The target is a carrier domain-containing protein from Candidatus Woesebacteria.

Target sequence: MLQKKPELNQKILSMLANQLGIESDDITTDDSFAQDLHMSSIDLADFAHTLEDTGFAITPEDISKFATVGELTEFLTMDDGV

Starting antibody Fv, with its heavy chain (HC) and light chain (LC) each numbered sequentially: VH: EVQLLESGGGLVQPGGSLRLSCAASGFTISTSYMSWVRQAPGKGLEWVSTIIVKLDSTYDAESVKGRFTISRDNSKNTLYLQMNSLRAEDTAVYYCAKMAYFAGGSSPPEPFYPWGQGTLVTVSS VL: QSALTQPRSVSGSPGQSVTISCTGTRSDVGGLKFVSWYQQHPGKAPKVIIYDVSKRLSGVPDRFSGSKSGNTASLTISGLQAEDEADYYCSAYSSVTLLFGGGTKVTVL

Predicted starting complex, target first:
Amino acid sequence: MLQKKPELNQKILSMLANQLGIESDDITTDDSFAQDLHMSSIDLADFAHTLEDTGFAITPEDISKFATVGELTEFLTMDDGV
Amino acid sequence: EVQLLESGGGLVQPGGSLRLSCAASGFTISTSYMSWVRQAPGKGLEWVSTIIVKLDSTYDAESVKGRFTISRDNSKNTLYLQMNSLRAEDTAVYYCAKMAYFAGGSSPPEPFYPWGQGTLVTVSS
Amino acid sequence: QSALTQPRSVSGSPGQSVTISCTGTRSDVGGLKFVSWYQQHPGKAPKVIIYDVSKRLSGVPDRFSGSKSGNTASLTISGLQAEDEADYYCSAYSSVTLLFGGGTKVTVL
């Protein structure tokens, strides 16, 4: 089950890199959305819409609760408790 | 095995309040998306409220917004629905549900979880 | 906002096939990635039988199948049996909310 996490992480990073116009290798889990990736609240809301379209259950309102890439990916790839 | 057990239903007057509970076993609610869904007698299913437990984020149907509050106690593995300002149209069997699939871009192997048996709320003079 | 539309009832004889449609607006069914189908026998809680449009849960007979085309999802029950008599609901996952159809009563003649 944890073995799916690297694939999901790479999918999320690729989607983020595509929105930012950079390579996914240029993003690290410690990167801050605001300070390191220079994303505005509008940019984060746009990314939340991209994630929703892909099937992730996250809203533009909730995505603002995450400061770093790693915080978001850990949430989006967490086990469902079973 | 995953089980959900609703309780707290009963007869209440219009304008009254009631708190429903949903005891979960076989999984932890702390990393789950949990919902309340209701079914009025002889009617279909209606979504009521969802909590993203990890984020403490709540979303309510317009028909109950401002009157109902979903919450939980992670230490008791229990979901709650506080219902205030009850109306006759709130009469229904209330089900608690763990969301049936992981919405992380791919389905887990067995994303379905059974709903509870329901608890009846009757709002009547 | 528009609900998911299902026929009120469908019927068939044992061994026949029945199909239940679930139609939404372009923003609901056509854009939604996770359509599910619930079965509810009288006096029982609903249970999911199909998820992610066409995937069957373990233990659900393979005579139940799901599909989607355009703004319409479909549940087909082939080889209809008496125990299939129940109410069937489609649902679509809209971010953190669940949208439900009005339900379809399947009658086995």

The structures and binding effects described here may be plausible, but all are computed and none is measured.

## HC T31R and Y101R

HC T31R with Y101R is predicted to enhance affinity over the starting design, the initial reference. In CDR-H1, HC R31 keeps the threonine's packing on target M78 and adds a hydrogen bond to the D79 backbone.

In CDR-H3, HC Y101 has no stable contact. Its replacement packs on target L76 and M78, hydrogen-bonds to the backbones of F75 and M78, and pairs backbone to backbone with A57. Arginine's long stem and polar tip seem suited to this mix of greasy side chains and exposed carbonyls. The pose shifts, bringing HC V2 and F102 against the target too. Both swaps enter the reference and share the credit.

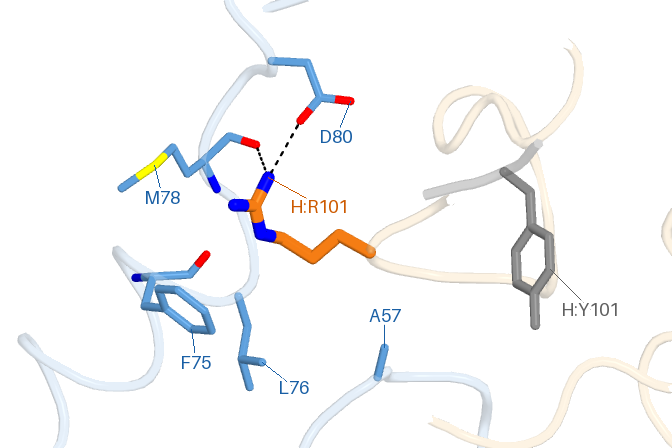
HC Y101R near target A57, F75, L76, M78 and D80, with the old side chain in gray (overlaid on the new pose), the new in orange and the target in blue. In every panel, a dashed line is a polar contact in that particular model; the description keeps to bonds found in a majority of the models.

## HC F102Y

Consider HC F102Y. Relative to the reference, predicted affinity is raised. Both rings pack on target L8, T54, G55 and F56. Tyrosine preserves that aromatic fit, but the contacts do not reveal why its hydroxyl helps. The swap is kept.

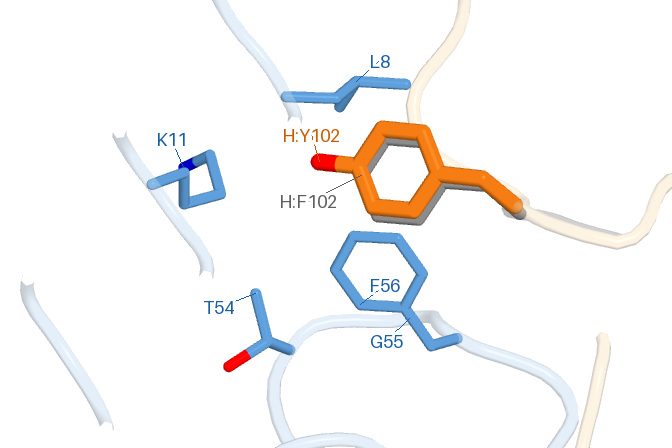
HC F102Y beside target L8, K11, T54, G55 and F56.

## HC L55G

The HC L55G variant is predicted to be a much weaker binder than the reference. This CDR-H2 leucine packs on target D62, F66 and F75, and its backbone hydrogen-bonds to K65. Glycine holds none of these contacts. The pose shifts, and HC I52, K54 and R101 lose some packing, suggesting that leucine anchors the loop on the two phenylalanines.

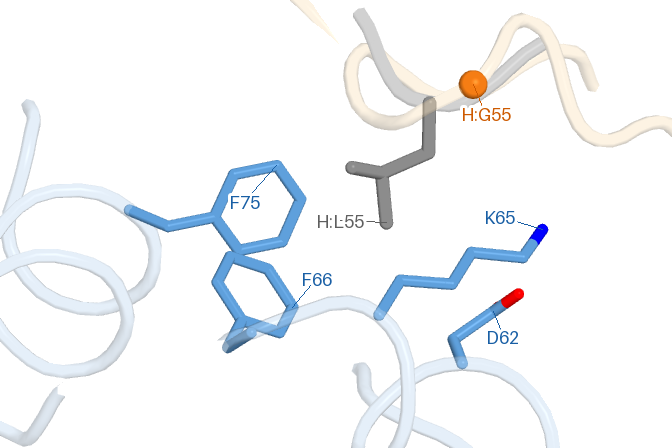
HC L55G with target D62, K65, F66 and F75.

## HC A100R

HC A100R is predicted to leave affinity about where the reference has it. In CDR-H3, the alanine only grazes target A57, and arginine grazes A57 and D80. No salt bridge forms, so the added charge apparently goes unused. The reference stands.

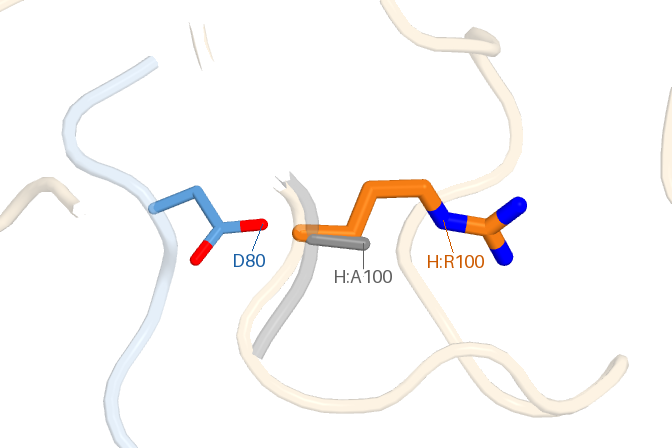
HC A100R near target D80.

## HC Y102L and LC S95V

Consider HC Y102L with LC S95V. Modelled affinity falls far below that of the reference. Leucine only brushes target G55 and F56, giving up the ring's broad packing. In CDR-L3, LC S95 hydrogen-bonds to target E52 and the I58 backbone; valine packs on E52, A57, I58 and T59 but makes neither bond. The pose shifts, and both CDR-H3 backbone bonds, HC R101 to target A57 and HC A103 to target G55, disappear. Either swap could be responsible.

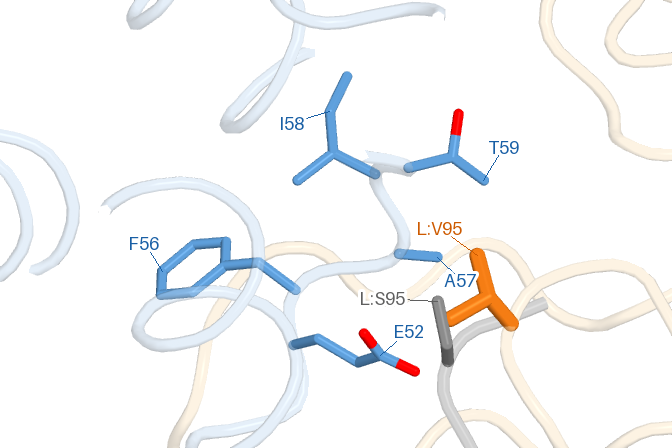
LC S95V with target E52, F56, A57, I58 and T59.

## LC L32F

Built from the reference, the LC L32F variant is computed to bind far more weakly. Neither side chain at this CDR-L1 position holds a target contact. Elsewhere, HC R31 leaves target M78, and HC R101 loses A57 and L76 while gaining packing on D80. The effect seems indirect, and its cause is unclear.

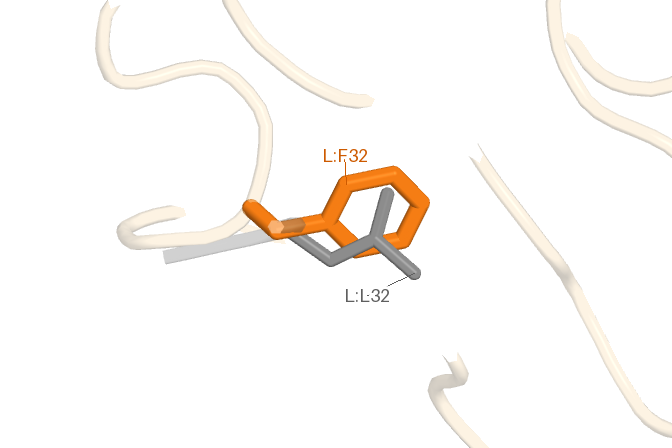
LC L32F, with the old binder overlaid and no target residue close enough to draw.

## LC S95A

LC S95A is predicted to reduce affinity compared with the reference. Alanine still packs on target E52 but loses the hydrogen bonds to E52 and the I58 backbone. Since the swap removes only a hydroxyl, that group probably supplies the serine's advantage.

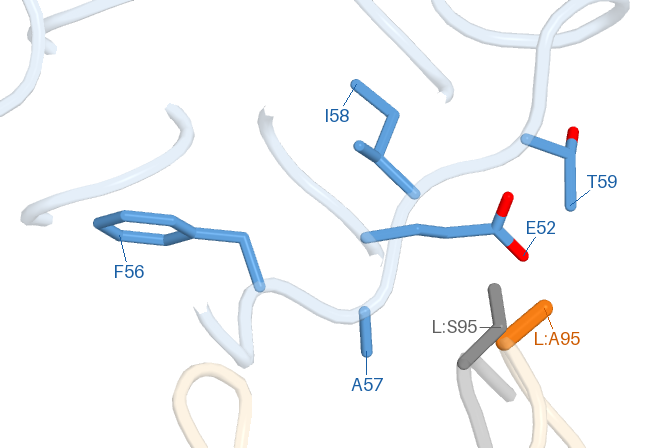
LC S95A beside target E52, I58 and T59.

## HC R101Y

Consider HC R101Y, which restores the starting residue. Expected affinity is sharply lowered. In the reference, arginine bonds to the backbones of target A57 and F75, packs on L76 and M78, and forms a salt bridge with D80. Tyrosine merely skims G55, and HC R31 and LC V96 lose packing too. This single swap shows how much the model relies on arginine, presumably for its reach and charge.

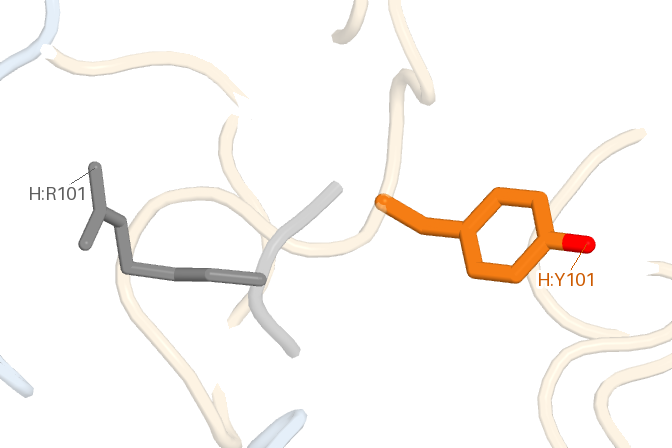
HC R101Y, with the old binder overlaid and no target residue within drawing range.

## HC Y33E, L55M and R101S

The variant with HC Y33E, L55M and R101S is predicted to be far weaker than the reference. No reliable pose emerges, so its contacts are unknown. In the reference, HC Y33 in CDR-H1 packs on target A57 and F75 and hydrogen-bonds to the A57 backbone. All three replaced residues touch target F75, so changing them together may dismantle the core of the interface.

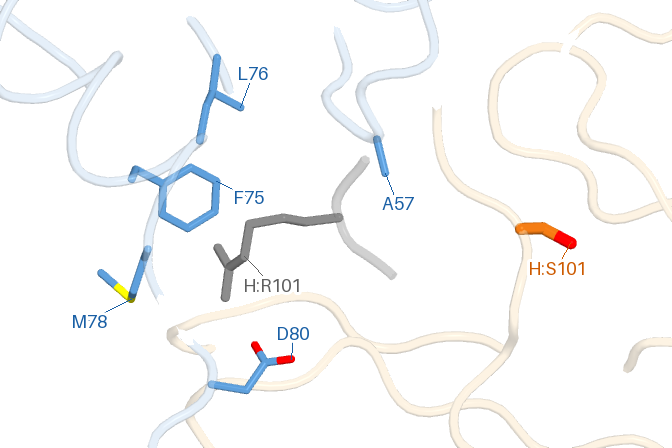
HC R101S laid onto the reference pose, near target A57, F75, L76, M78 and D80.

## LC S95N

LC S95N is expected to reduce affinity relative to the reference. Asparagine packs on target E52 and T59 but reproduces neither of serine's hydrogen bonds. Polarity alone seems insufficient: the longer amide probably cannot put a donor where the hydroxyl sits.

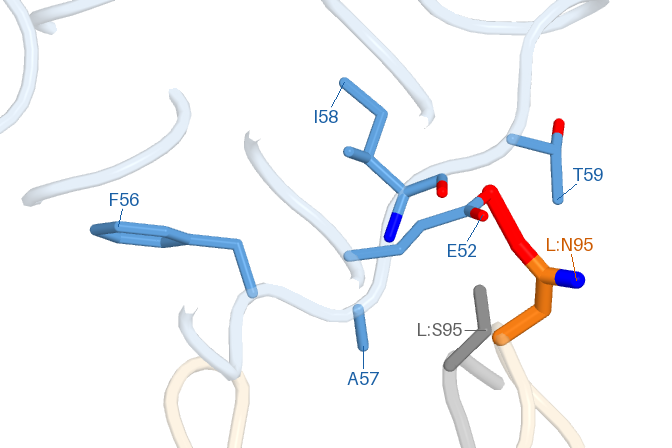
LC S95N beside target E52, I58 and T59.

## HC F27N and R101V

Consider HC F27N with R101V. Predicted affinity drops steeply from the reference. HC F27, in CDR-H1, only grazes target D80 and V82, and asparagine has no lasting contact. The short, uncharged valine keeps none of arginine's interactions. The pose shifts, costing the backbone bonds of HC L55 and A103. Losing arginine is the likelier cause, though the swaps are not separated.

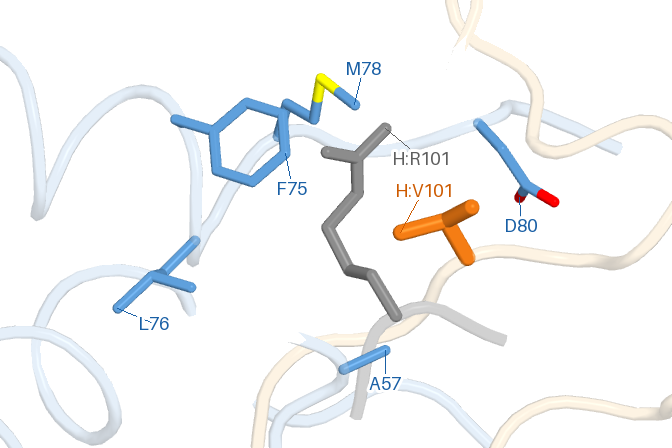
HC R101V with target A57, F75, L76, M78 and D80.

## HC E110M

The HC E110M variant is modelled as neither stronger nor weaker than the reference. Neither residue at this CDR-H3 position engages the target steadily, which may explain the tolerance. The backbone bond from HC L55 to target K65 is lost without evident cost. The swap is not kept.

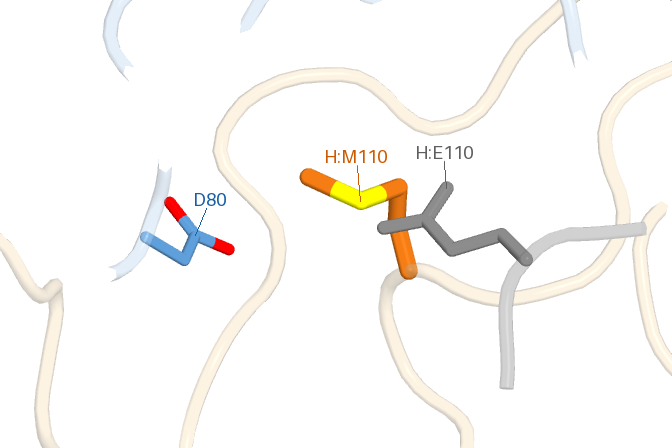
HC E110M near target D80, with the old binder overlaid.

## HC A100V, HC E110N and LC Y93Q

Together, HC A100V, HC E110N and LC Y93Q are predicted to enhance affinity over the reference. HC V100 brushes target D80 as well as A57, HC N110 remains out of contact, and LC Q93 in CDR-L3 newly grazes target A57. LC S95 loses its bond to the target I58 backbone. These small changes do not explain the gain, and no single swap can be credited. All three join the reference.

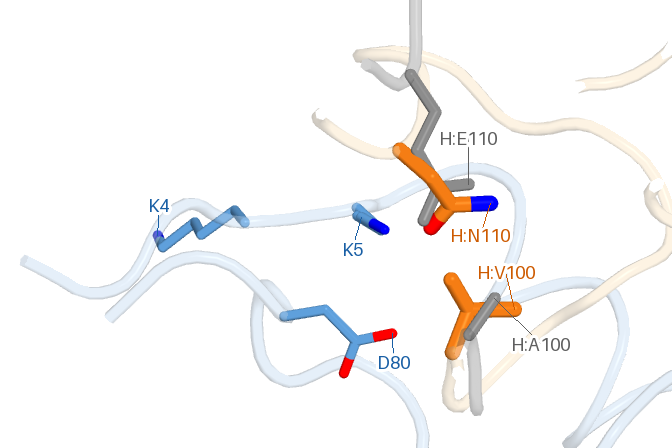
HC A100V and E110N with target K4, K5 and D80.

## HC S107F and P109D

Consider HC S107F with P109D. Against the updated reference, computed affinity is greatly lowered. Neither original residue holds a target contact, yet the variant yields no trustworthy pose. Adding a bulky ring while removing a rigid proline may disturb the shape of CDR-H3.

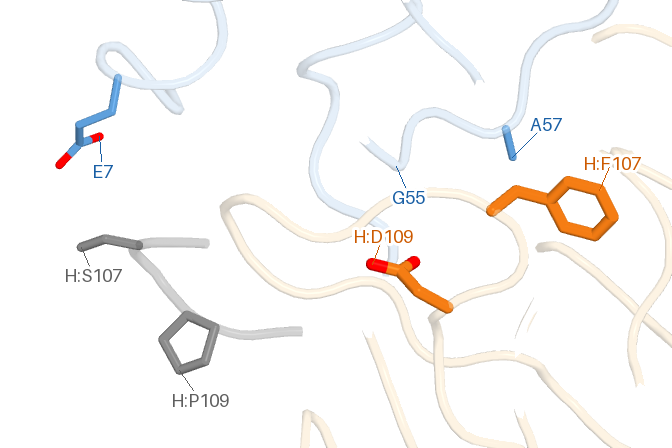
HC S107F and P109D laid onto the reference pose, near target E7, G55 and A57.

## HC M99Q and A103P

The variant with HC M99Q and A103P is predicted to bind much more weakly than the reference. Glutamine, like methionine, only skims target D80. Proline, which has no backbone NH and restricts the loop, loses alanine's backbone bond to target G55. The pose shifts: HC R101 loses its A57 bond and D80 salt bridge, and HC Y102 leaves target T54, despite new contacts from LC F34 and S95. Proline is the likelier cause, but it is not tested alone.

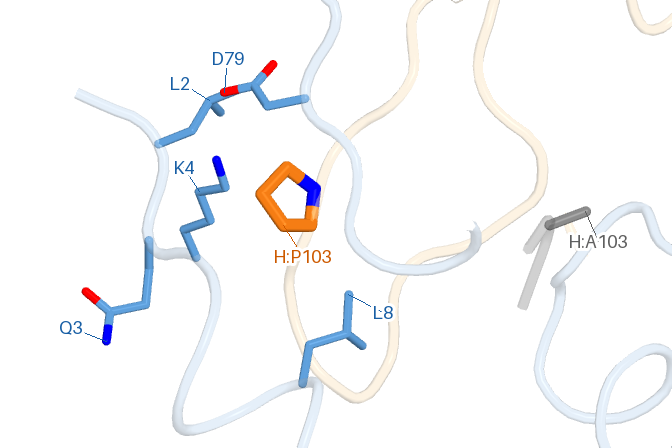
HC A103P with target L2, Q3, K4, L8 and D79, the old binder overlaid.

## HC R31T and Y113L

HC R31T with Y113L is predicted to roughly preserve the reference's affinity. Threonine packs on target M78 just as arginine does, while leucine gives up only a glancing CDR-H3 contact with target V82. This suggests that HC R101 supplies most of the first variant's gain. The reference is unchanged.

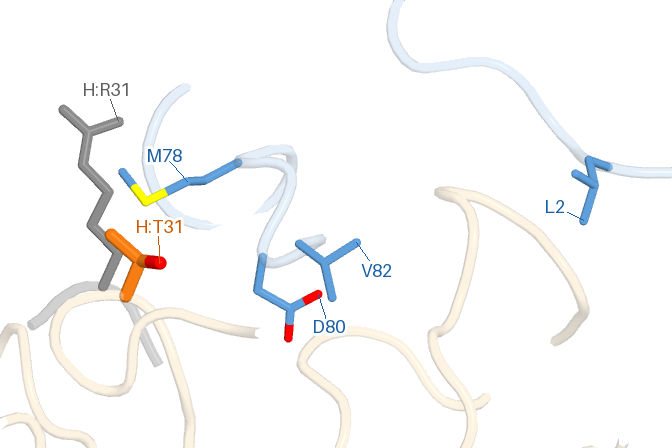
HC R31T with target L2, M78, D80 and V82.

## What the predictions favor

The best design carries HC T31R, A100V, Y101R, F102Y and E110N with LC Y93Q. Its modelled interface is confident, and it is predicted to bind far better than the start.

Final sequence: VH: EVQLLESGGGLVQPGGSLRLSCAASGFTISRSYMSWVRQAPGKGLEWVSTIIVKLDSTYDAESVKGRFTISRDNSKNTLYLQMNSLRAEDTAVYYCAKMVRYAGGSSPPNPFYPWGQGTLVTVSS VL: QSALTQPRSVSGSPGQSVTISCTGTRSDVGGLKFVSWYQQHPGKAPKVIIYDVSKRLSGVPDRFSGSKSGNTASLTISGLQAEDEADYYCSAQSSVTLLFGGGTKVTVL

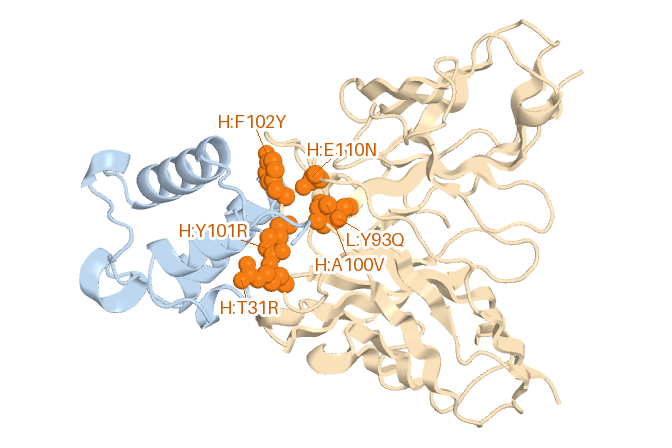
The final complex, with the target in pale blue, the binder in pale orange and changed side chains as orange spheres.

The predictions favor arginine at HC 101, spanning target F75, L76, M78 and D80, and an aromatic ring at HC 102, preferably tyrosine, against target L8 and T54 to F56. They also favor leucine at HC 55 on target F66 and F75, and serine's small hydroxyl at LC 95 for target E52.

Around these, HC Y33, I52 and K54 cover target F75, HC S57 and Y59 hydrogen-bond to target D62, and HC K98 pairs with target D80, though none is tested alone. HC 31, 100 and 110 appear more tolerant.

The models argue against stripping the anchoring side chains or disrupting the CDR-H3 backbone bonds to target G55 and A57. They also counsel care away from the interface, since phenylalanine at LC 32 and the paired swaps at HC 107 and 109 are predicted to be costly although the residues they replace make no steady target contact.